# Shaping a minibinder against a radical SAM protein

The most distinctive residue of this site was a tyrosine, its ring set on a strand near a helix bearing isoleucine, methionine and leucine side chains. It belonged to the target, a radical SAM protein from Candidatus Enterovibrio luxaltus.

Target sequence: MEVKSLTLDKVQAMKEIGVTHPRFGLQTFNQEWRNNFNLTASIEQIKSASKILNDNFDYVSFDILYGMNGQSIEEMEIDLEQVISLNTSNIDIYPIDNVMT

Starting minibinder, 92 residues: MFRRRRRSVRRTLRLEYGGKSYRIVASSDDVDLDALRNRLEELLDAEFFESRRARVILFLGLLAFLYNFPTSPRPFTIVVRTPDGEVRFIIE

Predicted starting complex, target first:
């Protein structure tokens, strides 16, 4: 599920159909990698959406990529720090091979 | 010894992979990322981490625990997916 246009109306619709464990793909907070993957949500949109989700669901999960060719440990540290700052219940970290293959 | 600030917070990191479970206890006063990395590598020897990438991801899961530790006491889970299964960091 994509976060770029999440609204309270959409959150309410999700609740009405019985969603209790929303999961969203963030992938990375690194702008160069976001551009390479055509990830159109901005960092600010991600932060705004995470606040809405946390206010409305008891369990929220976000996805983070790892293992991009040339990804540094510092880039991974930043991504982990940023996603944890969103104060979510679960973080799924998965290899790029699962996304690109 | 008298403190006007909050007490040191102790958190447990539980690592689960391949049917094995390890526990690391850390305190907010004395976290040293290099020392914790070295301890993790010693405890989780090459047998448990068969690839350099998996070791880096587990180290970064520990770093994520440490960065969040002083600012939020909230329990959370980090799941790292590998080709051979998942590694779970349960932070309590």
């Amino acid at each position: 599920m994509e976060v770029k246009s999440l609204t309270l109306d959409k959150v309410q619709a999700m609740k009405e159909i019985g969603v209790t464990h929303p999961r969203f793909g963030l992938q990375t907070f690194n702008q160069e990698w976001r551009n390479n993957f055509n990830l159109t949500a901005s960092i600010e949109q991600i932060k705004s959406a995470s606040k809405i989700l946390n206010d409305n669901f008891d369990y929220v999960s976000f996805d983070i990529l790892y293992g991009m060719n040339g990804q540094s440990i510092e880039e991974m540290e930043i991504d982990l720090e940023q996603v944890i700052s969103l104060n979510t219940s679960n973080i799924d970290i998965y290899p790029i091979d699962n996304v690109m293959t | 010894m008298f403190r006007r600030r909050r007490r040191s917070v102790r958190r447990t990191l539980r690592l689960e992979y391949g049917g094995k479970s390890y526990r690391i206890v850390a305190s907010s006063d004395d976290v040293d990322l290099d020392a914790l990395r070295n301890r993790l590598e010693e405890l989780l020897d090459a047998e448990f981490f068969e690839s350099r990438r998996a070791r880096v991801i587990l180290f970064l899961g520990l770093l994520a625990f440490l960065y969040n530790f002083p600012t939020s006491p909230r329990p959370f889970t980090i799941v790292v997916r590998t080709p051979d299964g998942e590694v779970r960091f349960i932070i309590e």

Every structure and every verdict on binding here came from computation, and none from experiment. A script chose the substitutions, making each round's changes on the best design so far.

## The binder's third helix and third strand

Round 1 changed binder phenylalanine 65 to tyrosine, arginine 74 to glutamate and phenylalanine 76 to tryptophan, and the predicted effect was negative. The substitutions added a hydroxyl in the third helix, reversed a loop charge and enlarged a ring on the third strand. Neither the start nor the variant could be placed reliably on the target, so contacts could not explain the decline, and the start was retained.

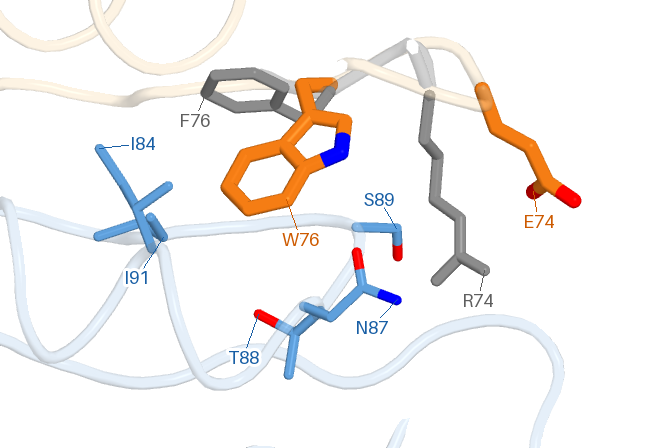
Binder phenylalanine 76 to tryptophan and arginine 74 to glutamate, with old side chains gray, new ones orange, and target Ile84, Asn87, Ser89 and Ile91 blue. Only one of the repeated predictions is pictured each time, with dashes for its possible hydrogen bonds; the text counts only contacts that most of the models share.

In round 2, valine 56 to leucine and phenylalanine 59 to leucine left the prediction essentially unchanged. Both substitutions kept the binder's third helix hydrophobic while altering its shape. The binder still found no convincing seat, and the pair was dropped.

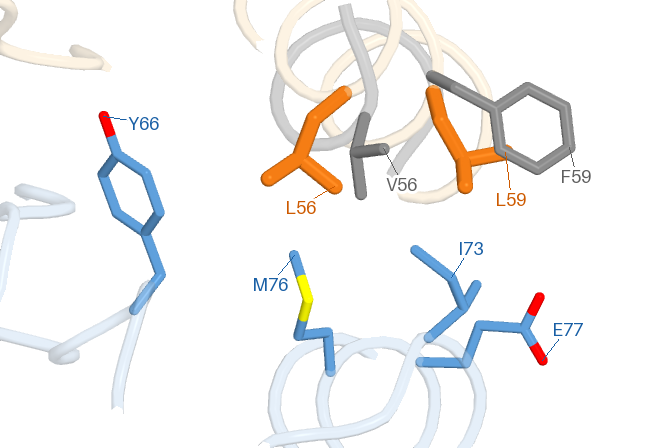
Binder valine 56 to leucine and phenylalanine 59 to leucine, with target Tyr66, Ile73, Met76 and Glu77.

Round 3 combined valine 56 to glycine with phenylalanine 65 to tyrosine in the same helix, for a neutral predicted effect. Glycine usually loosens a helix, but with the docking still uncertain there was no interface in which to judge it. The starting design stayed.

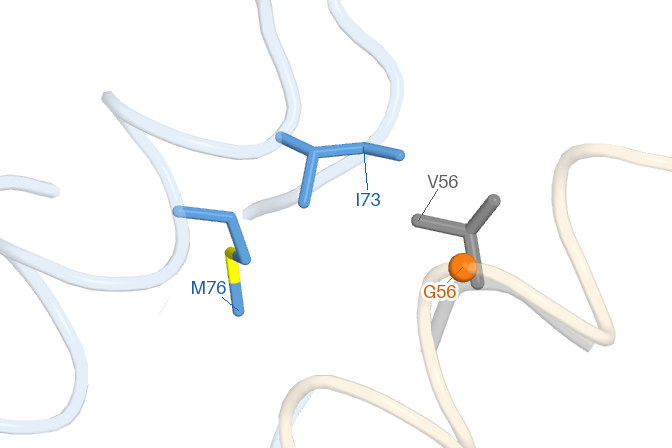
Binder valine 56 to glycine, beside target Ile73 and Met76.

Arginine 53 to threonine and isoleucine 57 to leucine, both in the binder's third helix, made up round 4, and the predicted effect was positive. The binder now took up a well-defined position, although neither new residue touched the target consistently. Removing a long, charged arginine may have let the helix approach the hydrophobic surface around target Tyr66 and Met76, but this round alone could not separate the substitutions. Both were carried forward.

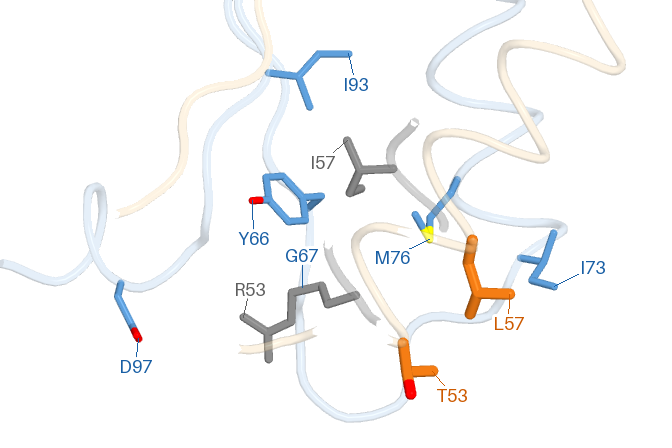
Binder arginine 53 to threonine and isoleucine 57 to leucine, with target Tyr66, Ile73, Met76 and Ile93.

Round 5 took binder leucine 57 to alanine, leucine 62 to isoleucine and arginine 74 to valine, with a negative predicted effect. The defined docking disappeared. Binder Arg74 had reached from its loop to the backbone of target Asn87, making a hydrogen bond that a valine side chain cannot supply. That loss might have mattered, as might changes within the helix, although neither leucine had been in regular contact with the target. The variant was discarded.

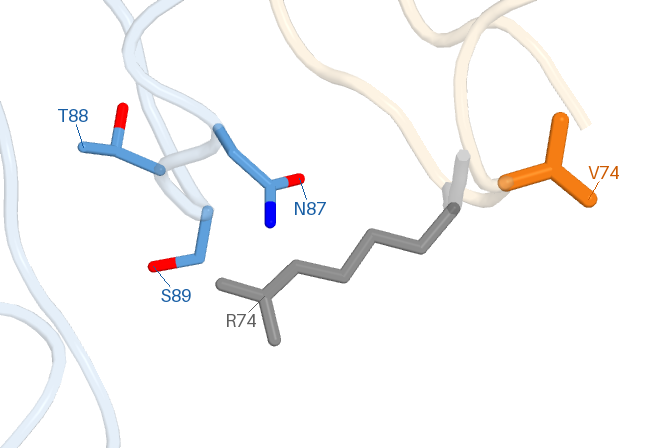
Binder arginine 74 to valine, with the variant overlaid on the earlier pose near target Asn87, Thr88 and Ser89.

Round 6 returned binder leucine 57 to isoleucine, and the predicted effect was neutral. Neither isomer held a lasting contact, though elsewhere binder Val80 lost touch with target Tyr66. Because this variant differed from the start only by Thr53, the threonine appeared to account for the gain in round 4. The best design so far kept Leu57.

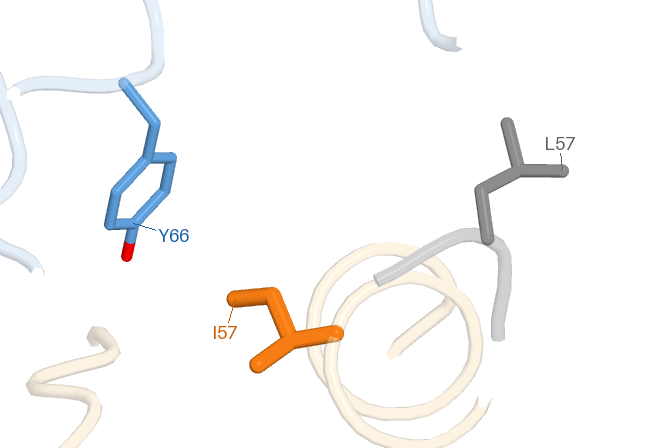
Binder leucine 57 to isoleucine near target Tyr66, with the old binder overlaid on the new pose.

## The strand pairing and its surroundings

In round 7, arginine 81 to histidine, on the binder's third strand, had a positive predicted effect. The arginine had formed a salt bridge with target Asp92, but had also brought its charge close to target Arg23. Histidine made a hydrogen bond to Asp92 instead, kept the backbone hydrogen bonds with target Tyr66 and Ile93, and still lay against target Tyr94. A shorter, mostly uncharged side chain probably relieved enough repulsion to outweigh the lost salt bridge. His81 was adopted.

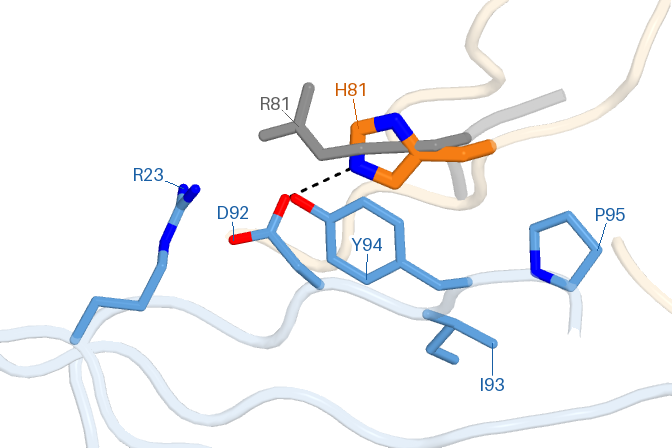
Binder arginine 81 to histidine, among target Arg23, Asp92, Ile93 and Tyr94.

Round 8 changed leucine 33 to valine in the binder's second helix and threonine 71 to aspartate in its third, and the prediction hardly moved. Neither position engaged the target before or after. Elsewhere, binder Thr53 came against target Tyr66 while binder Tyr67 left target Glu81. The substitutions were not kept.

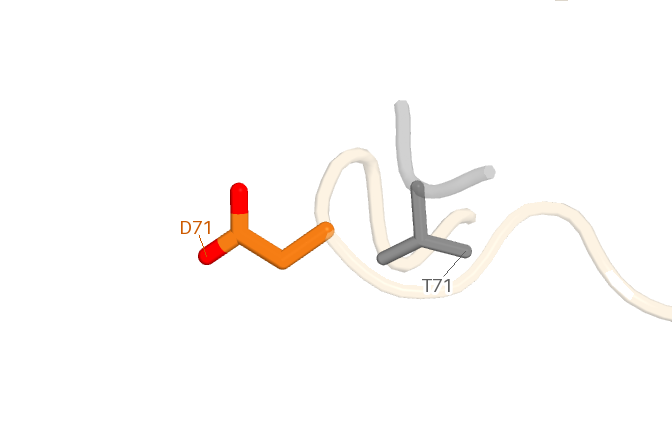
Binder threonine 71 to aspartate, with no target residue near enough to be drawn.

Binder serine 27 to glutamine, alanine 46 to valine and phenylalanine 76 to glutamine followed in round 9, and together their predicted effect was neutral. Positions 27 and 46, in the second strand and a loop, stayed out of the interface. The Phe76 ring had rested against target Ile84, Ser89 and Ile91, whereas glutamine hydrogen-bonded to the backbone of target Ile84 and Thr88. Binder Ile78 also reached target Ile84. The new contacts may have offset the missing ring, and the best design so far stood.

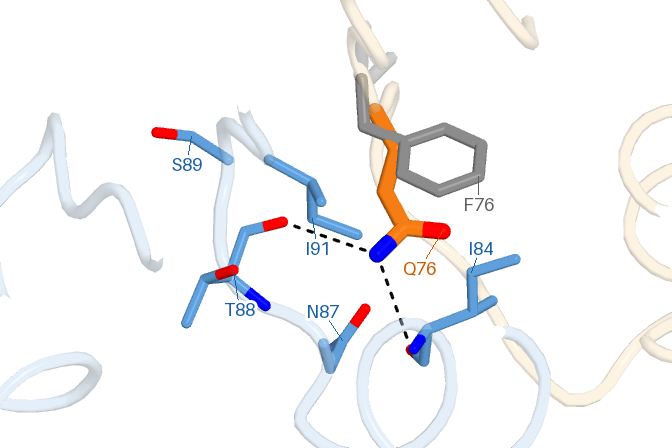
Binder phenylalanine 76 to glutamine, with target Ile84, Thr88, Ser89 and Ile91.

Round 10 took binder phenylalanine 59 to histidine, proline 75 to methionine and isoleucine 78 to valine, with no appreciable predicted effect. On the helix, His59 preserved the contact with target Glu77 and added a hydrogen bond to it, while Met75 in the loop only grazed target Ser89. The smaller Val78 still reached from the strand to target Ile91 and Ile93. Binder Tyr67 gained packing against target Ile84, as did binder His81 against target Asp92, yet the added contacts brought no net benefit and the variant was set aside.

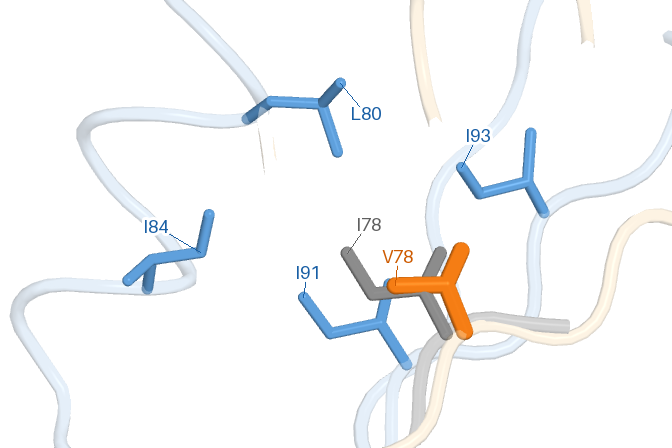
Binder isoleucine 78 to valine, with target Leu80, Ile84, Ile91 and Ile93.

In round 11, binder glutamate 42 to arginine, phenylalanine 76 to serine and valine 79 to threonine gave a positive predicted effect. Ser76 bonded backbone to backbone with target Ser89 and also offered its hydroxyl to that residue's main chain. Thr79 preserved valine's backbone pairing with target Ile91 and Ile93, and Arg42, in the second helix, had no regular partner on the target.

The binder shifted, bringing its Pro75 against target Ile91. Binder Leu63 and Tyr67 left target Glu77 and Glu81, respectively, and binder His81 lost its backbone bond to target Tyr66. Longer strand pairing was a plausible source of the gain, but no substitution was tested alone. All three went forward.

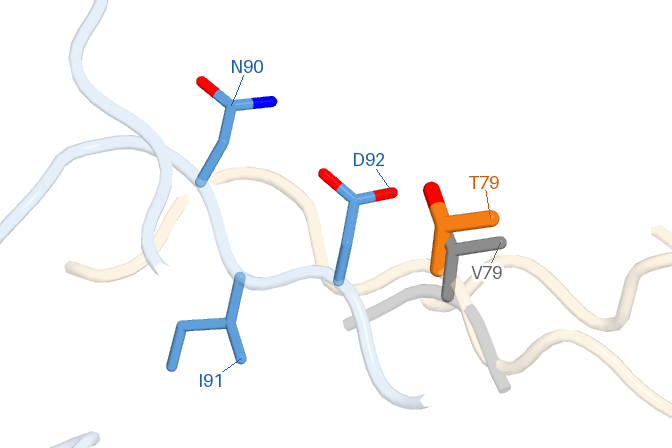
Binder valine 79 to threonine, alongside target Asn90, Ile91 and Asp92.

## The facing helices and the adjoining loop

Round 12 changed alanine 64 to leucine in the binder's third helix, and the predicted effect was negative. Alanine had just brushed target Ile84, whereas leucine leaned against target Glu81. The extra bulk may have been awkward to fit between the helices, and Ala64 was retained.

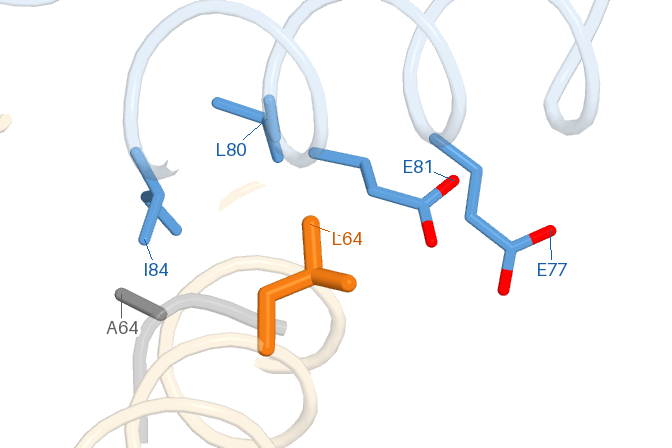
Binder alanine 64 to leucine near target Glu77, Leu80, Glu81 and Ile84, with the old binder overlaid on the new pose.

Round 13 paired binder tyrosine 22 to phenylalanine with alanine 64 to leucine, and the predicted effect was again negative. Position 22, on the second strand, remained outside the interface, and binder His81 regained its backbone bond to target Tyr66. This time Leu64 made no persistent contact, so meeting target Glu81 could not explain both declines. A preference for a small residue fitted both rounds, although the contacts did not show why. Neither substitution was kept.

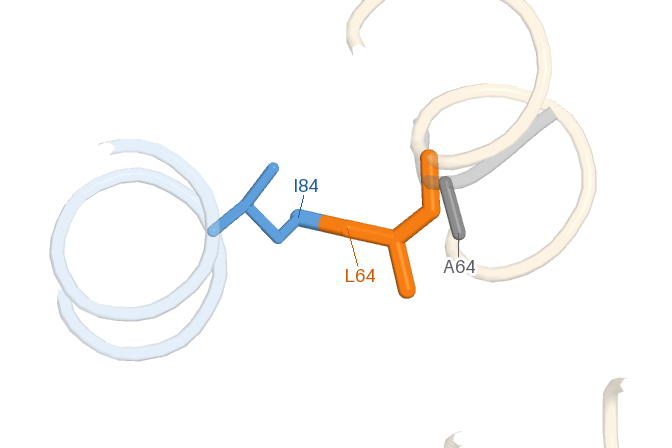
Binder alanine 64 to leucine, with target Ile84.

Binder glycine 61 to alanine and serine 72 to leucine came in round 14, and the predicted effect was strongly positive. Neither original residue had engaged the target. Now the Ala61 methyl group met target Leu80, and Leu72 in the loop lightly touched target Ile84 and Asn87.

As the binder resettled, its Asn68 and Ile78 reached target Ile84 and its Pro73 met target Asn87. In exchange, binder Leu60 left target Leu80, binder Arg74 stopped resting against Asn87, and binder Pro75 left target Ile91. Alanine could have both steadied the helix and filled a small hydrophobic gap, but the credit belonged to the pair, which joined the best design so far.

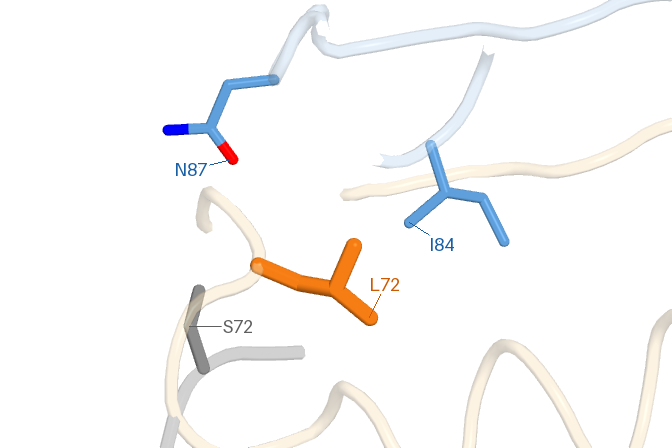
Binder serine 72 to leucine near target Ile84 and Asn87, with the old binder overlaid on the new pose.

Round 15 changed binder leucine 57 to valine, leucine 60 to glutamine and threonine 77 to glutamine, and the predicted effect was neutral. By now Leu57 nestled among target Tyr66, Met76, Leu80 and Ile93, of which the shorter valine reached only the tyrosine. Binder position 60 traded target Glu77 for Ile73, and Gln77 maintained the backbone pairing with target Ser89 and Ile91. A new hydrogen bond from binder Asn68 to target Glu81 may have helped offset the lost packing. The variant was not adopted.

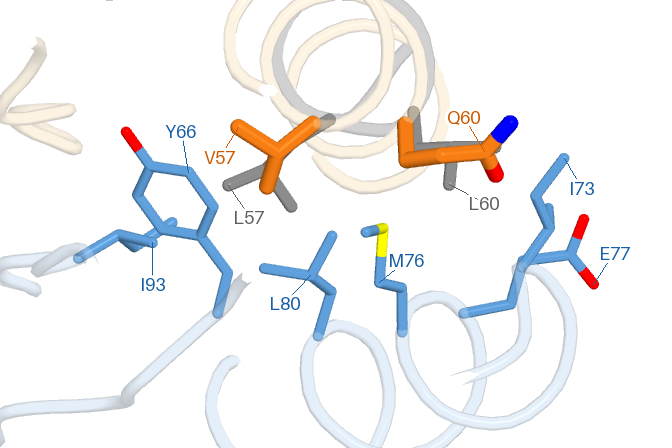
Binder leucine 57 to valine and leucine 60 to glutamine, with target Tyr66, Ile73, Met76, Glu77, Leu80 and Ile93.

In round 16, alanine 54 to methionine and leucine 57 to phenylalanine, both in the binder's third helix, had a strongly negative predicted effect. Met54 lost the glancing contact that alanine had made with target Tyr66. Phe57 still reached target Tyr66, Met76 and Ile93, but no longer Leu80. The rigid ring may have fitted this hollow poorly, or the longer methionine may have disturbed the seating of the helix. Both were rejected, their separate effects unknown.

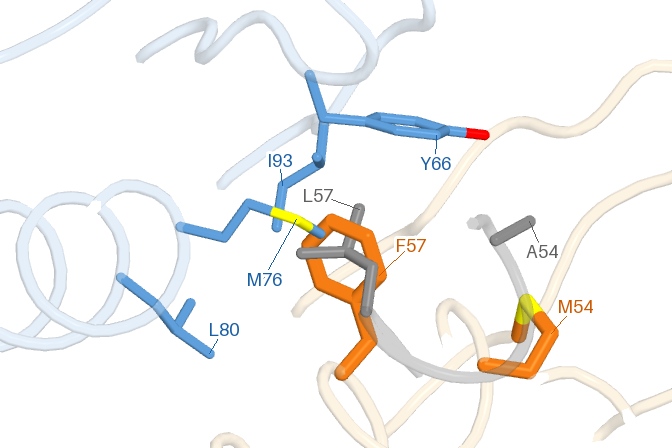
Binder leucine 57 to phenylalanine and alanine 54 to methionine, with target Tyr66, Met76, Leu80 and Ile93.

## The interface as a whole

The best design overall came from round 14. It was predicted to be far better than the start, with a confidently modelled interface, and its new residues were Arg42, Thr53, Leu57, Ala61, Leu72, Ser76, Thr79 and His81.

Final sequence: MFRRRRRSVRRTLRLEYGGKSYRIVASSDDVDLDALRNRLERLLDAEFFESRTARVLLFLALLAFLYNFPTLPRPSTITVHTPDGEVRFIIE

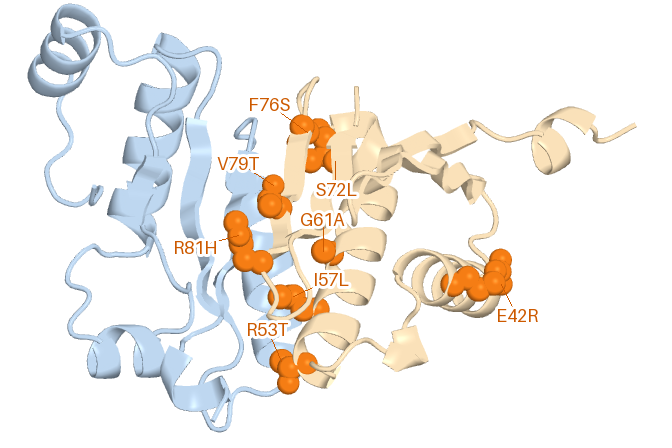
The whole final complex, with the target pale blue, the binder pale orange and side chains that differ from the start as orange spheres.

The predictions favored a binder that paired a strand with target residues 89 to 93 and laid a helix over the neighboring hydrophobic surface. Binder positions 77 and 79 worked through their backbones and accepted more than one side chain, while aliphatic Ile78 and Val80 between them covered target Ile84, Ile91 and Ile93. At binder position 81, histidine was preferred to arginine, bonding to target Asp92 without setting a full positive charge beside target Arg23.

Along the binder's helix, the favored design placed a compact threonine at 53 against target Tyr66 and Met76, valine at 56 against target Ile73, leucine at 57 in the hollow beside the tyrosine, and alanine at 61 against target Leu80. Binder Leu60, Asn68 and the loop's Pro73 completed the surface at target Glu77, Ile84 and Asn87. The predictions argued against arginine at binder positions 53 and 81, leucine at 64 and, most strongly, the combined bulk of methionine at 54 and phenylalanine at 57.